The target is a winged helix-turn-helix domain-containing protein from Streptomyces umbrinus.

Target sequence: MGQGRAAVLQALEDGGTTSEAARRAGVTSATVSEHVRILREAGLTASVRDRNTMLHVPTPLGLSLLTANRSGEVRRRGTESEEAVVC

Starting nanobody (VHH), numbered sequentially: QVQLQESGGGLVQAGESLRLSCAASGGTSRIKVMGWFRQAPGKEREFVASINVGSGETYAMDFVKGRFTISRDNSKNTLYLQMNSLKPEDTAVYYCAAVTFRAWVDSSDLYHYWGQGTQVTVSS

The two are predicted to dock like this:
């Protein structure tokens, strides 16, 4: 999975609109729309309607991929904290 | 890991009531929606009802409206399904399920966490 597409999947871990994912991933909404299409075709996300809003959410497969990557990533944070998570 | 455990199933006569419970434990702060599904023999798992954990808003399929009520006890992290006026066609294994995103989801394919199920049998 390309780095941009992985960043968009990670930005959607708790669900979100196209614009929310764009903000979280630091890319344009057009870029998010393209990645979401590919992620959806791969079975990693689904798009669901919540009232008048289209939300992109991880499927169980997508969530498992995010969880496995998070578990395998051991950050050396005991001596540094410069890489703060930007929300 | 989130764990869901159903209870309250059993054998009842048509027209009687049952109340199902689902206790949630382990990492429950991430749960945004909980719901009930059921699966009759030889059929696909079908959505029954769900509840938004934060707002308490509910969504239920038309075939159970007026007979089934979904509710949740926030203090105990326990989901309930009150089933009234039971019919033989309600016979199924009932499953509790949960997701970590806020959306009205009626597709079993999108729910990540599942209980093992509790059998409900309604005889005539």
């Amino acid at each position: 999975m390309g780095q941009g597409r992985a960043a968009v999947l990670q930005a959607l871990e708790d669900g979100g609109t196209t614009s929310e994912a764009a903000r979280r991933a630091g890319v344009t909404s057009a870029t998010v729309s393209e990645h979401v299409r590919i992620l959806r075709e791969a079975g990693l996300t689904a798009s669901v309607r919540d009232r008048n809003t289209m939300l992109h959410v991880p499927t169980p497969l997508g969530l498992s991929l995010l969880t496995a990557n998070r578990s395998g990533e051991v950050r050396r944070r005991g001596t540094e904290s410069e890489e703060a998570v930007v929300c | 890991q989130v764990q869901l455990q159903e209870s309250g199933g059993g054998l009842v006569q048509a027209g009687e009531s049952l109340r199902l419970s689902c206790a949630a434990s382990g990492g429950t702060s991430r749960i945004k929606v909980m719901g009930w599904f059921r699966q009759a023999p030889g059929k696909e798992r079908e959505f029954v009802a769900s509840i938004n954990v934060g707002s308490g808003e509910t969504y239920a399929m038309d075939f159970v409206k007026g007979r089934f009520t979904i509710s949740r006890d926030n203090s105990k992290n326990t989901l309930y399904l009150q089933m009234n006026s039971l019919k033989p066609e309600d016979t199924a294994v009932y499953y509790c399920a949960a997701v970590t995103f806020r959306a009205w989801v009626d597709s079993s394919d999108l729910y990540h966490y599942w209980g093992q199920g509790t059998q409900v049998t309604v005889s005539s």

All structures and binding effects described here are computed predictions, not experimental findings.

## Round 1: D106→E

The substitution D106→E in the binder's CDR3 was predicted to improve binding, and the variant became the current lead. Neither aspartate nor the longer glutamate made steady contact with the target. Elsewhere, binder R30 in CDR1 gained a salt bridge to target D14, so the benefit may have been indirect.

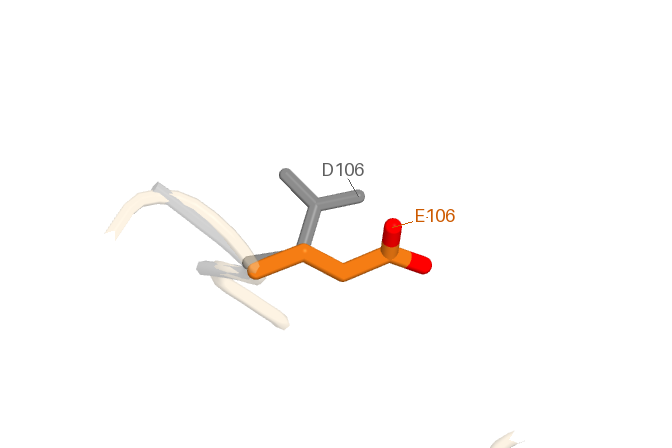
D106→E, with the old side chain in gray and the new in orange; target residues, otherwise blue, are too distant to appear. Throughout, dashed lines are the polar contacts of just the one model drawn; the text follows the consensus of the predictions, so the two can differ.

## Round 2: R30→S and L110→I

Combining R30→S in CDR1 with L110→I in CDR3 gave a large predicted loss. In the current lead, R30 formed salt bridges with target E13 and D14, and L110 rested against target A46. The variant could not be placed reliably on the target. Either the missing charge or isoleucine's different branching could have been responsible.

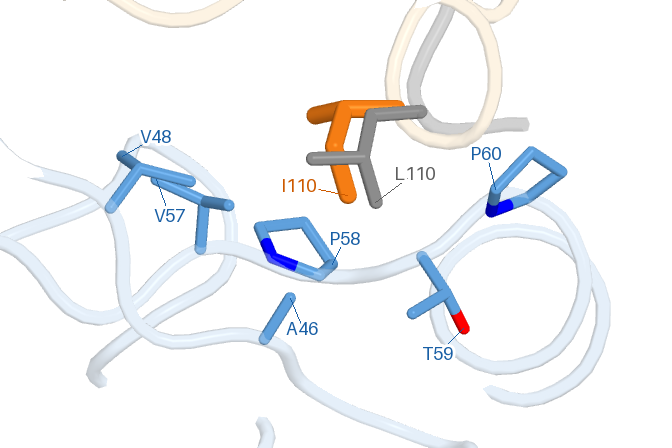
L110→I beside target A46, V48 and V57 to P60.

## Round 3: F101→L

Predicted binding was much weaker with F101→L in CDR3. The phenylalanine ring had lain against target V57, whereas the leucine variant had no well-defined binding mode. Leucine is also hydrophobic, which suggests that the ring's size or flat shape mattered.

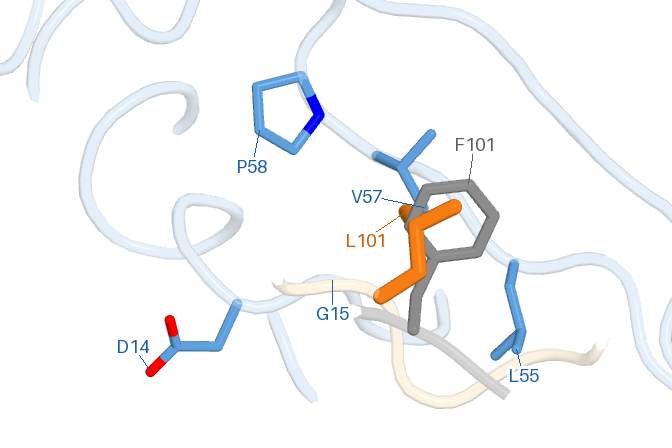
F101→L among target D14, G15, L55, V57 and P58.

## Round 4: L110→F

L110→F in CDR3 was predicted to impair binding severely. Leucine had made a nonpolar contact with target A46, and no reliable complex emerged with phenylalanine. The larger, rigid ring may have fitted poorly against this target strand.

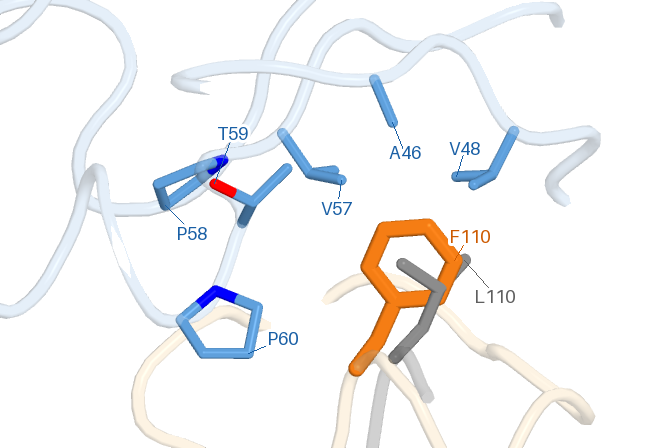
L110→F with target A46, V48 and V57 to P60.

## Round 5: T100→Y and H112→V

Together, the CDR3 substitutions T100→Y and H112→V were predicted to be strongly deleterious. T100 had only grazed target E13 and D14, while H112 hydrogen-bonded to the backbone of target P58 and leaned against P60 and L63. The variant's placement was uncertain. Valine's side chain cannot form that hydrogen bond and tyrosine adds bulk, but their effects were not separated.

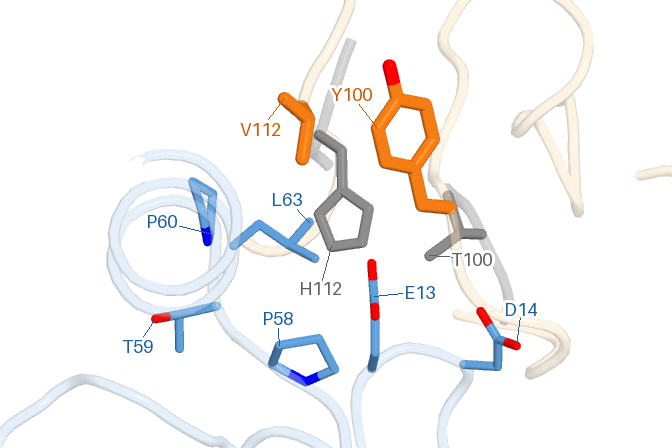
T100→Y and H112→V near target E13, D14, P58 to P60 and L63.

## Round 6: L110→Q

A large predicted loss followed L110→Q in CDR3. Glutamine put a polar amide where leucine had met the methyl group of target A46, and no convincing bound arrangement was found. With round 4, this suggested that both shape and nonpolar character mattered here.

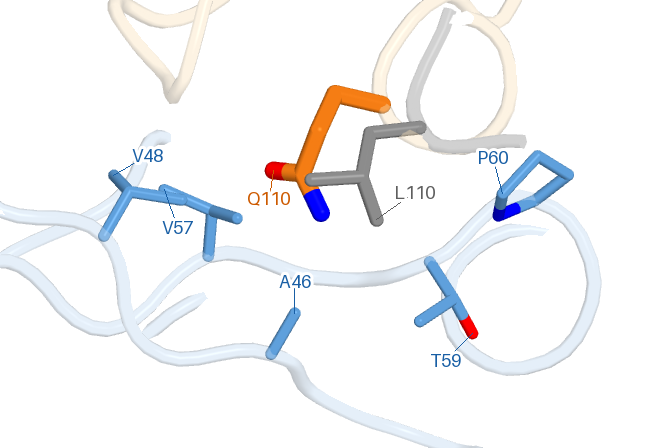
L110→Q overlaid on the earlier design's pose, with target A46, V48, V57, T59 and P60.

## Round 7: D109→F and L110→I

With D109→F and L110→I in CDR3, predicted binding was far weaker. D109 had lightly brushed target P60, and L110 had contacted target A46; the variant's contacts could not be established. Both variants containing I110 fared badly, but each carried another substitution, so isoleucine alone could not be blamed.

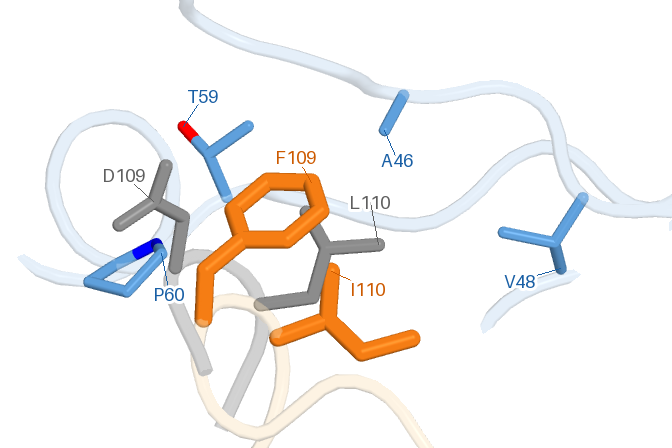
D109→F and L110→I beside target A46, V48, T59 and P60.

## Round 8: Y113→N

Y113→N, at the end of CDR3, was predicted to impair binding greatly. Tyrosine had made only glancing contact with target L63, yet the asparagine variant lacked a dependable position on the target. So slight a contact does not explain the loss, although the ring may have supported the loop itself.

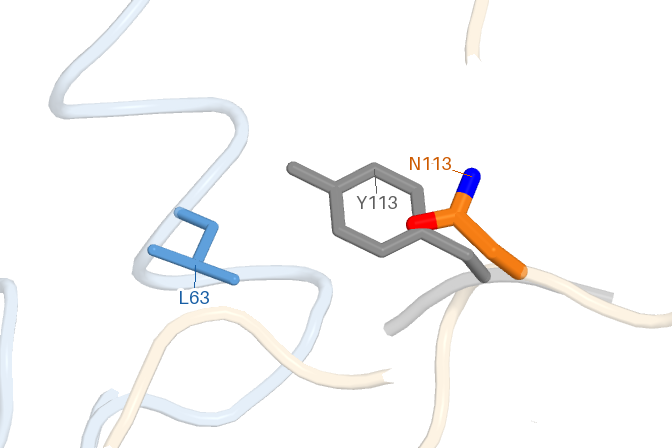
Y113→N next to target L63.

## Round 9: A103→P

The CDR3 substitution A103→P was predicted to be deleterious, leaving D106→E as the only change in the current lead. Alanine had sat at the edge of contact with target V48 and L55, and the proline variant could not be positioned with confidence. Proline restricts the backbone and removes its amide hydrogen, which may have disturbed the loop.

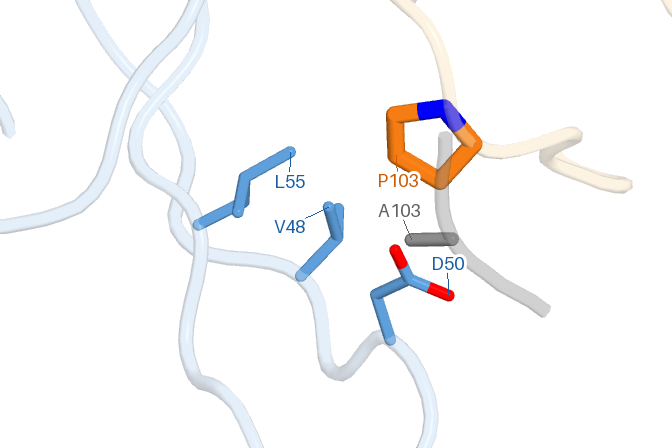
A103→P near target V48, D50 and L55.

## Round 10: W104→L

W104→L in CDR3 produced a large predicted gain and was carried forward. Neither residue contacted the target steadily, but the neighbors changed: binder R102 gained a salt bridge to target D50 and contact with target L55, while binder V105 settled against target V48. Binder L110 lost its contact with target A46. Removing the bulky tryptophan plausibly let the loop lie differently along the target's strands, a reminder to look beyond the substituted residue.

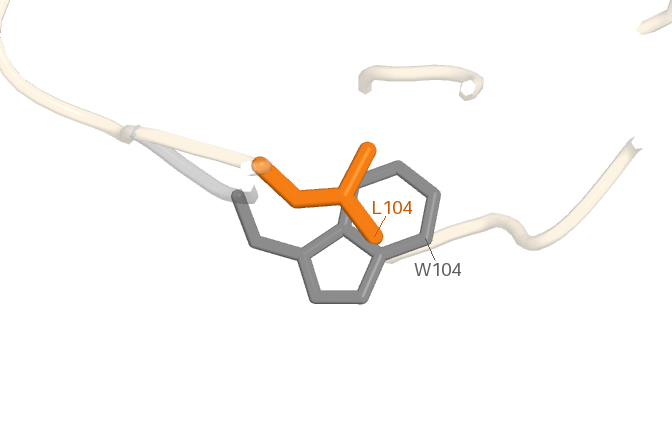
W104→L, with no target residue near enough to be drawn.

## Round 11: D109→S and H112→R

Against the updated lead, D109→S with H112→R in CDR3 made predicted binding much weaker. Serine, like aspartate, only skimmed target P60. Arginine kept histidine's contacts with target P60 and L63 but lost the hydrogen bond to the P58 backbone, and binder T100 lost its bond to the backbone of target E13. These losses may have contributed, though neither substitution was tested alone.

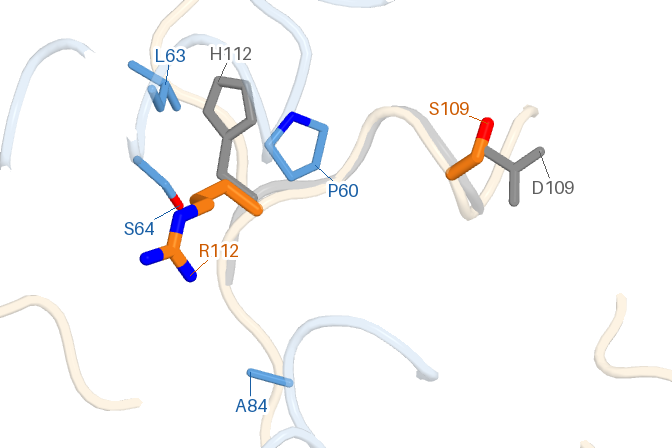
D109→S and H112→R, with the old binder overlaid on the new pose, near target P60, L63, S64 and A84.

## Round 12: E57→R

E57→R in CDR2 was predicted to be roughly neutral, and the current lead stayed unchanged. Glutamate had formed a salt bridge with target R51. Arginine paired with target D50 instead and lay against R51, bringing two positive charges close. Because the target loop offers both charges side by side, the reversal apparently traded one interaction for a comparable one.

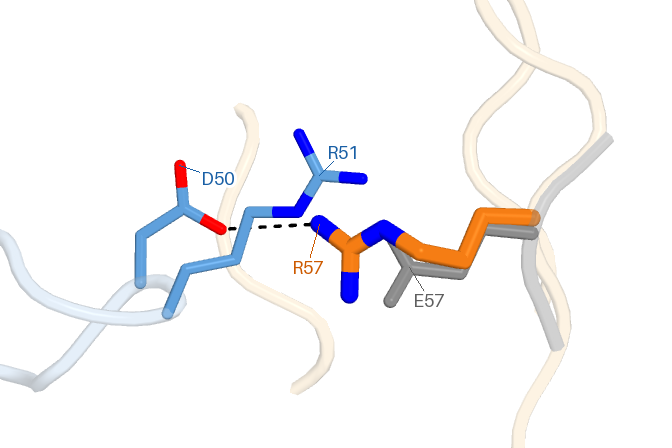
E57→R beside target D50 and R51.

## Round 13: R102→D

R102→D in CDR3 brought a large predicted loss. Arginine had formed salt bridges with target E20 and D50 while resting on target L55. The short aspartate made only marginal contact with D50 and L55, and its negative charge was probably unwelcome near the two acidic residues.

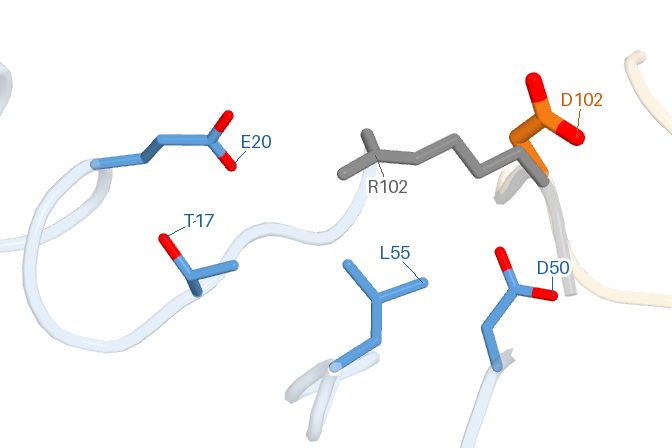
R102→D among target T17, E20, D50 and L55.

## Round 14: A103→V and Y111→L

Pairing A103→V with Y111→L in CDR3 was predicted to be highly deleterious. A103 had lightly touched target V48, R49, D50 and L55, as Y111 had target P60. No trustworthy complex was obtained for the variant. Crowding by valine and loss of aromatic support were both possible, but these faint contacts did not settle the cause.

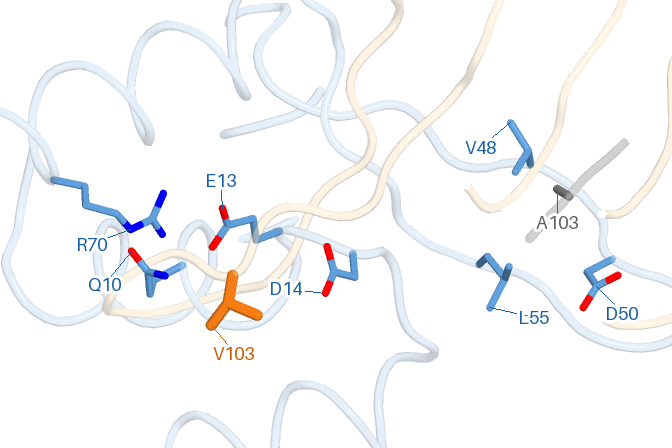
A103→V overlaid on the earlier design's pose, with target residues including E13, D14, V48, D50 and L55.

## Round 15: E57→R and H112→Y

Predicted binding was stronger with E57→R in CDR2 and H112→Y in CDR3, and both entered the current lead. Binder R57 again paired with target D50 and lay against R51. Tyrosine kept the hydrogen bond to the target P58 backbone and the contacts with P60 and L63, and added packing against P58. Binder L110 regained contact with target A46, while binder T100 lost its hydrogen bond to the target E13 backbone.

Since E57→R alone had been neutral, the gain probably came from tyrosine's larger ring covering more of this nonpolar patch, although cooperation between the two remained possible.

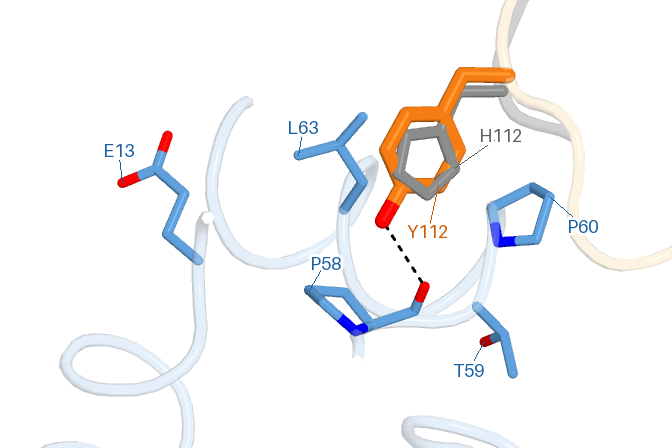
H112→Y with target E13, P58 to P60 and L63.

## Round 16: R30→G

R30→G in CDR1 was predicted to impair binding sharply. Glycine cannot replace arginine's salt bridges to target E13 and D14, and the variant had no clear docking position. This single substitution pointed to the value of that charge pairing, though added backbone flexibility may also have hurt.

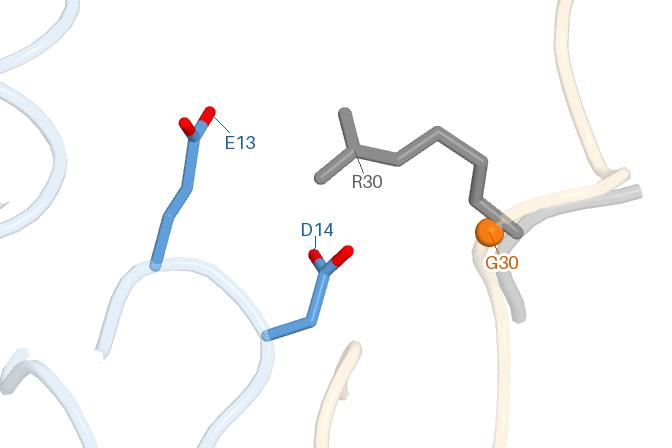
R30→G overlaid on the earlier design's pose, beside target E13 and D14.

## Round 17: R30→S and R57→E

R30→S in CDR1 with the reversion R57→E in CDR2 gave a large predicted loss. The arginines had formed salt bridges, R30 with target E13 and D14 and R57 with target D50, and without them the binding mode was unresolved. Glutamate and arginine had performed alike at position 57 in round 12, making the loss of R30 the likelier cause.

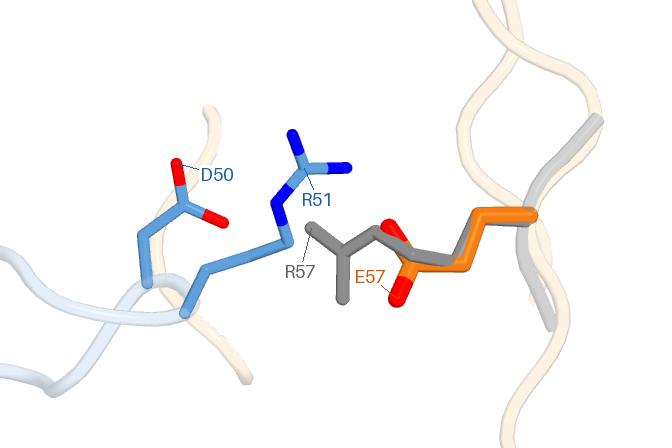
R57→E overlaid on the earlier design's pose, beside target D50 and R51.

## Round 18: R102→K

Predicted binding was weaker after R102→K in CDR3. Lysine kept the positive charge but only grazed target D14 and D50, losing arginine's salt bridges to target E20 and D50 and its contact with L55. Arginine's longer reach and broad guanidinium group seemed to matter as well as its charge.

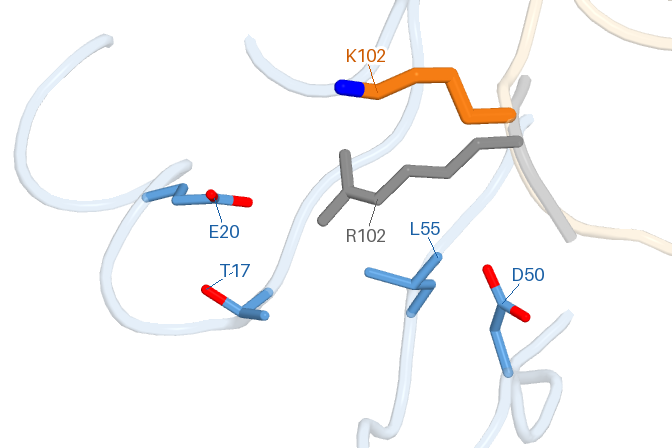
R102→K among target T17, E20, D50 and L55.

## Round 19: R102→K and Y112→H

R102→K together with the reversion Y112→H, both in CDR3, was predicted to be strongly deleterious. Lysine made no lasting target contact. Histidine retained the hydrogen bond to the target P58 backbone and the contacts with P60 and L63, but no longer packed against P58. The loss was greater than with R102→K alone, consistent with a contribution from tyrosine.

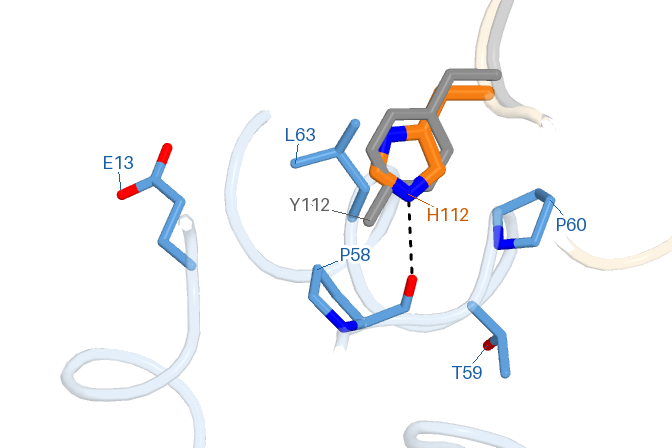
Y112→H with target E13, P58 to P60 and L63.

## What the predictions favor

The best design overall came from round 15 and carried E57→R, W104→L, D106→E and H112→Y. Its predicted binding was much stronger than that of the starting nanobody, and its interface was modelled with confidence.

Final sequence: QVQLQESGGGLVQAGESLRLSCAASGGTSRIKVMGWFRQAPGKEREFVASINVGSGRTYAMDFVKGRFTISRDNSKNTLYLQMNSLKPEDTAVYYCAAVTFRALVESSDLYYYWGQGTQVTVSS

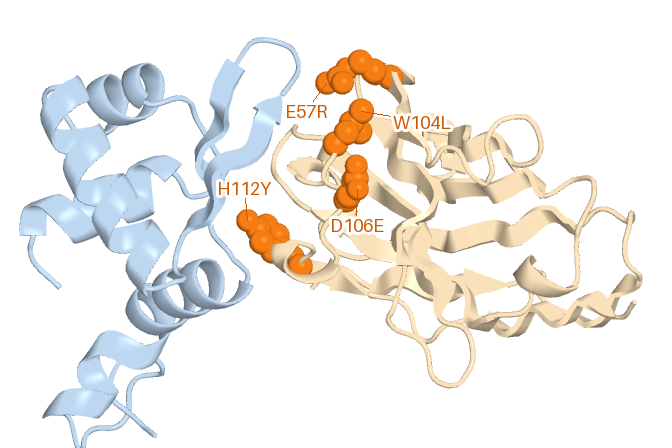
The whole final complex, with the target in pale blue, the binder in pale orange and the side chains that differ from the start as orange spheres.

The predictions favor a binder that meets this target's acidic residues with arginine: binder R30 for target E13 and D14, and binder R102 for target E20 and D50. Even lysine fell short at position 102. Binder position 57 appears more tolerant, with glutamate or arginine each finding a partner at target R51 or D50.

For the nonpolar surface, they favor an aromatic ring at binder position 101 against target V57, and leucine at 110 near target A46. Binder V105 adds contact with target V48, though it was never varied. At binder position 112 they prefer tyrosine, which combines a hydrogen bond to the target P58 backbone with packing against P58, P60 and L63. Away from direct contact, they favor leucine over tryptophan at 104 and glutamate over aspartate at 106.

In the binder, the predictions argue against removing R30 or R102, shrinking F101 to leucine, and placing phenylalanine or glutamine at 110. They also disfavor proline at 103 and asparagine at 113, so a CDR3 residue with little target contact should not be assumed free to change.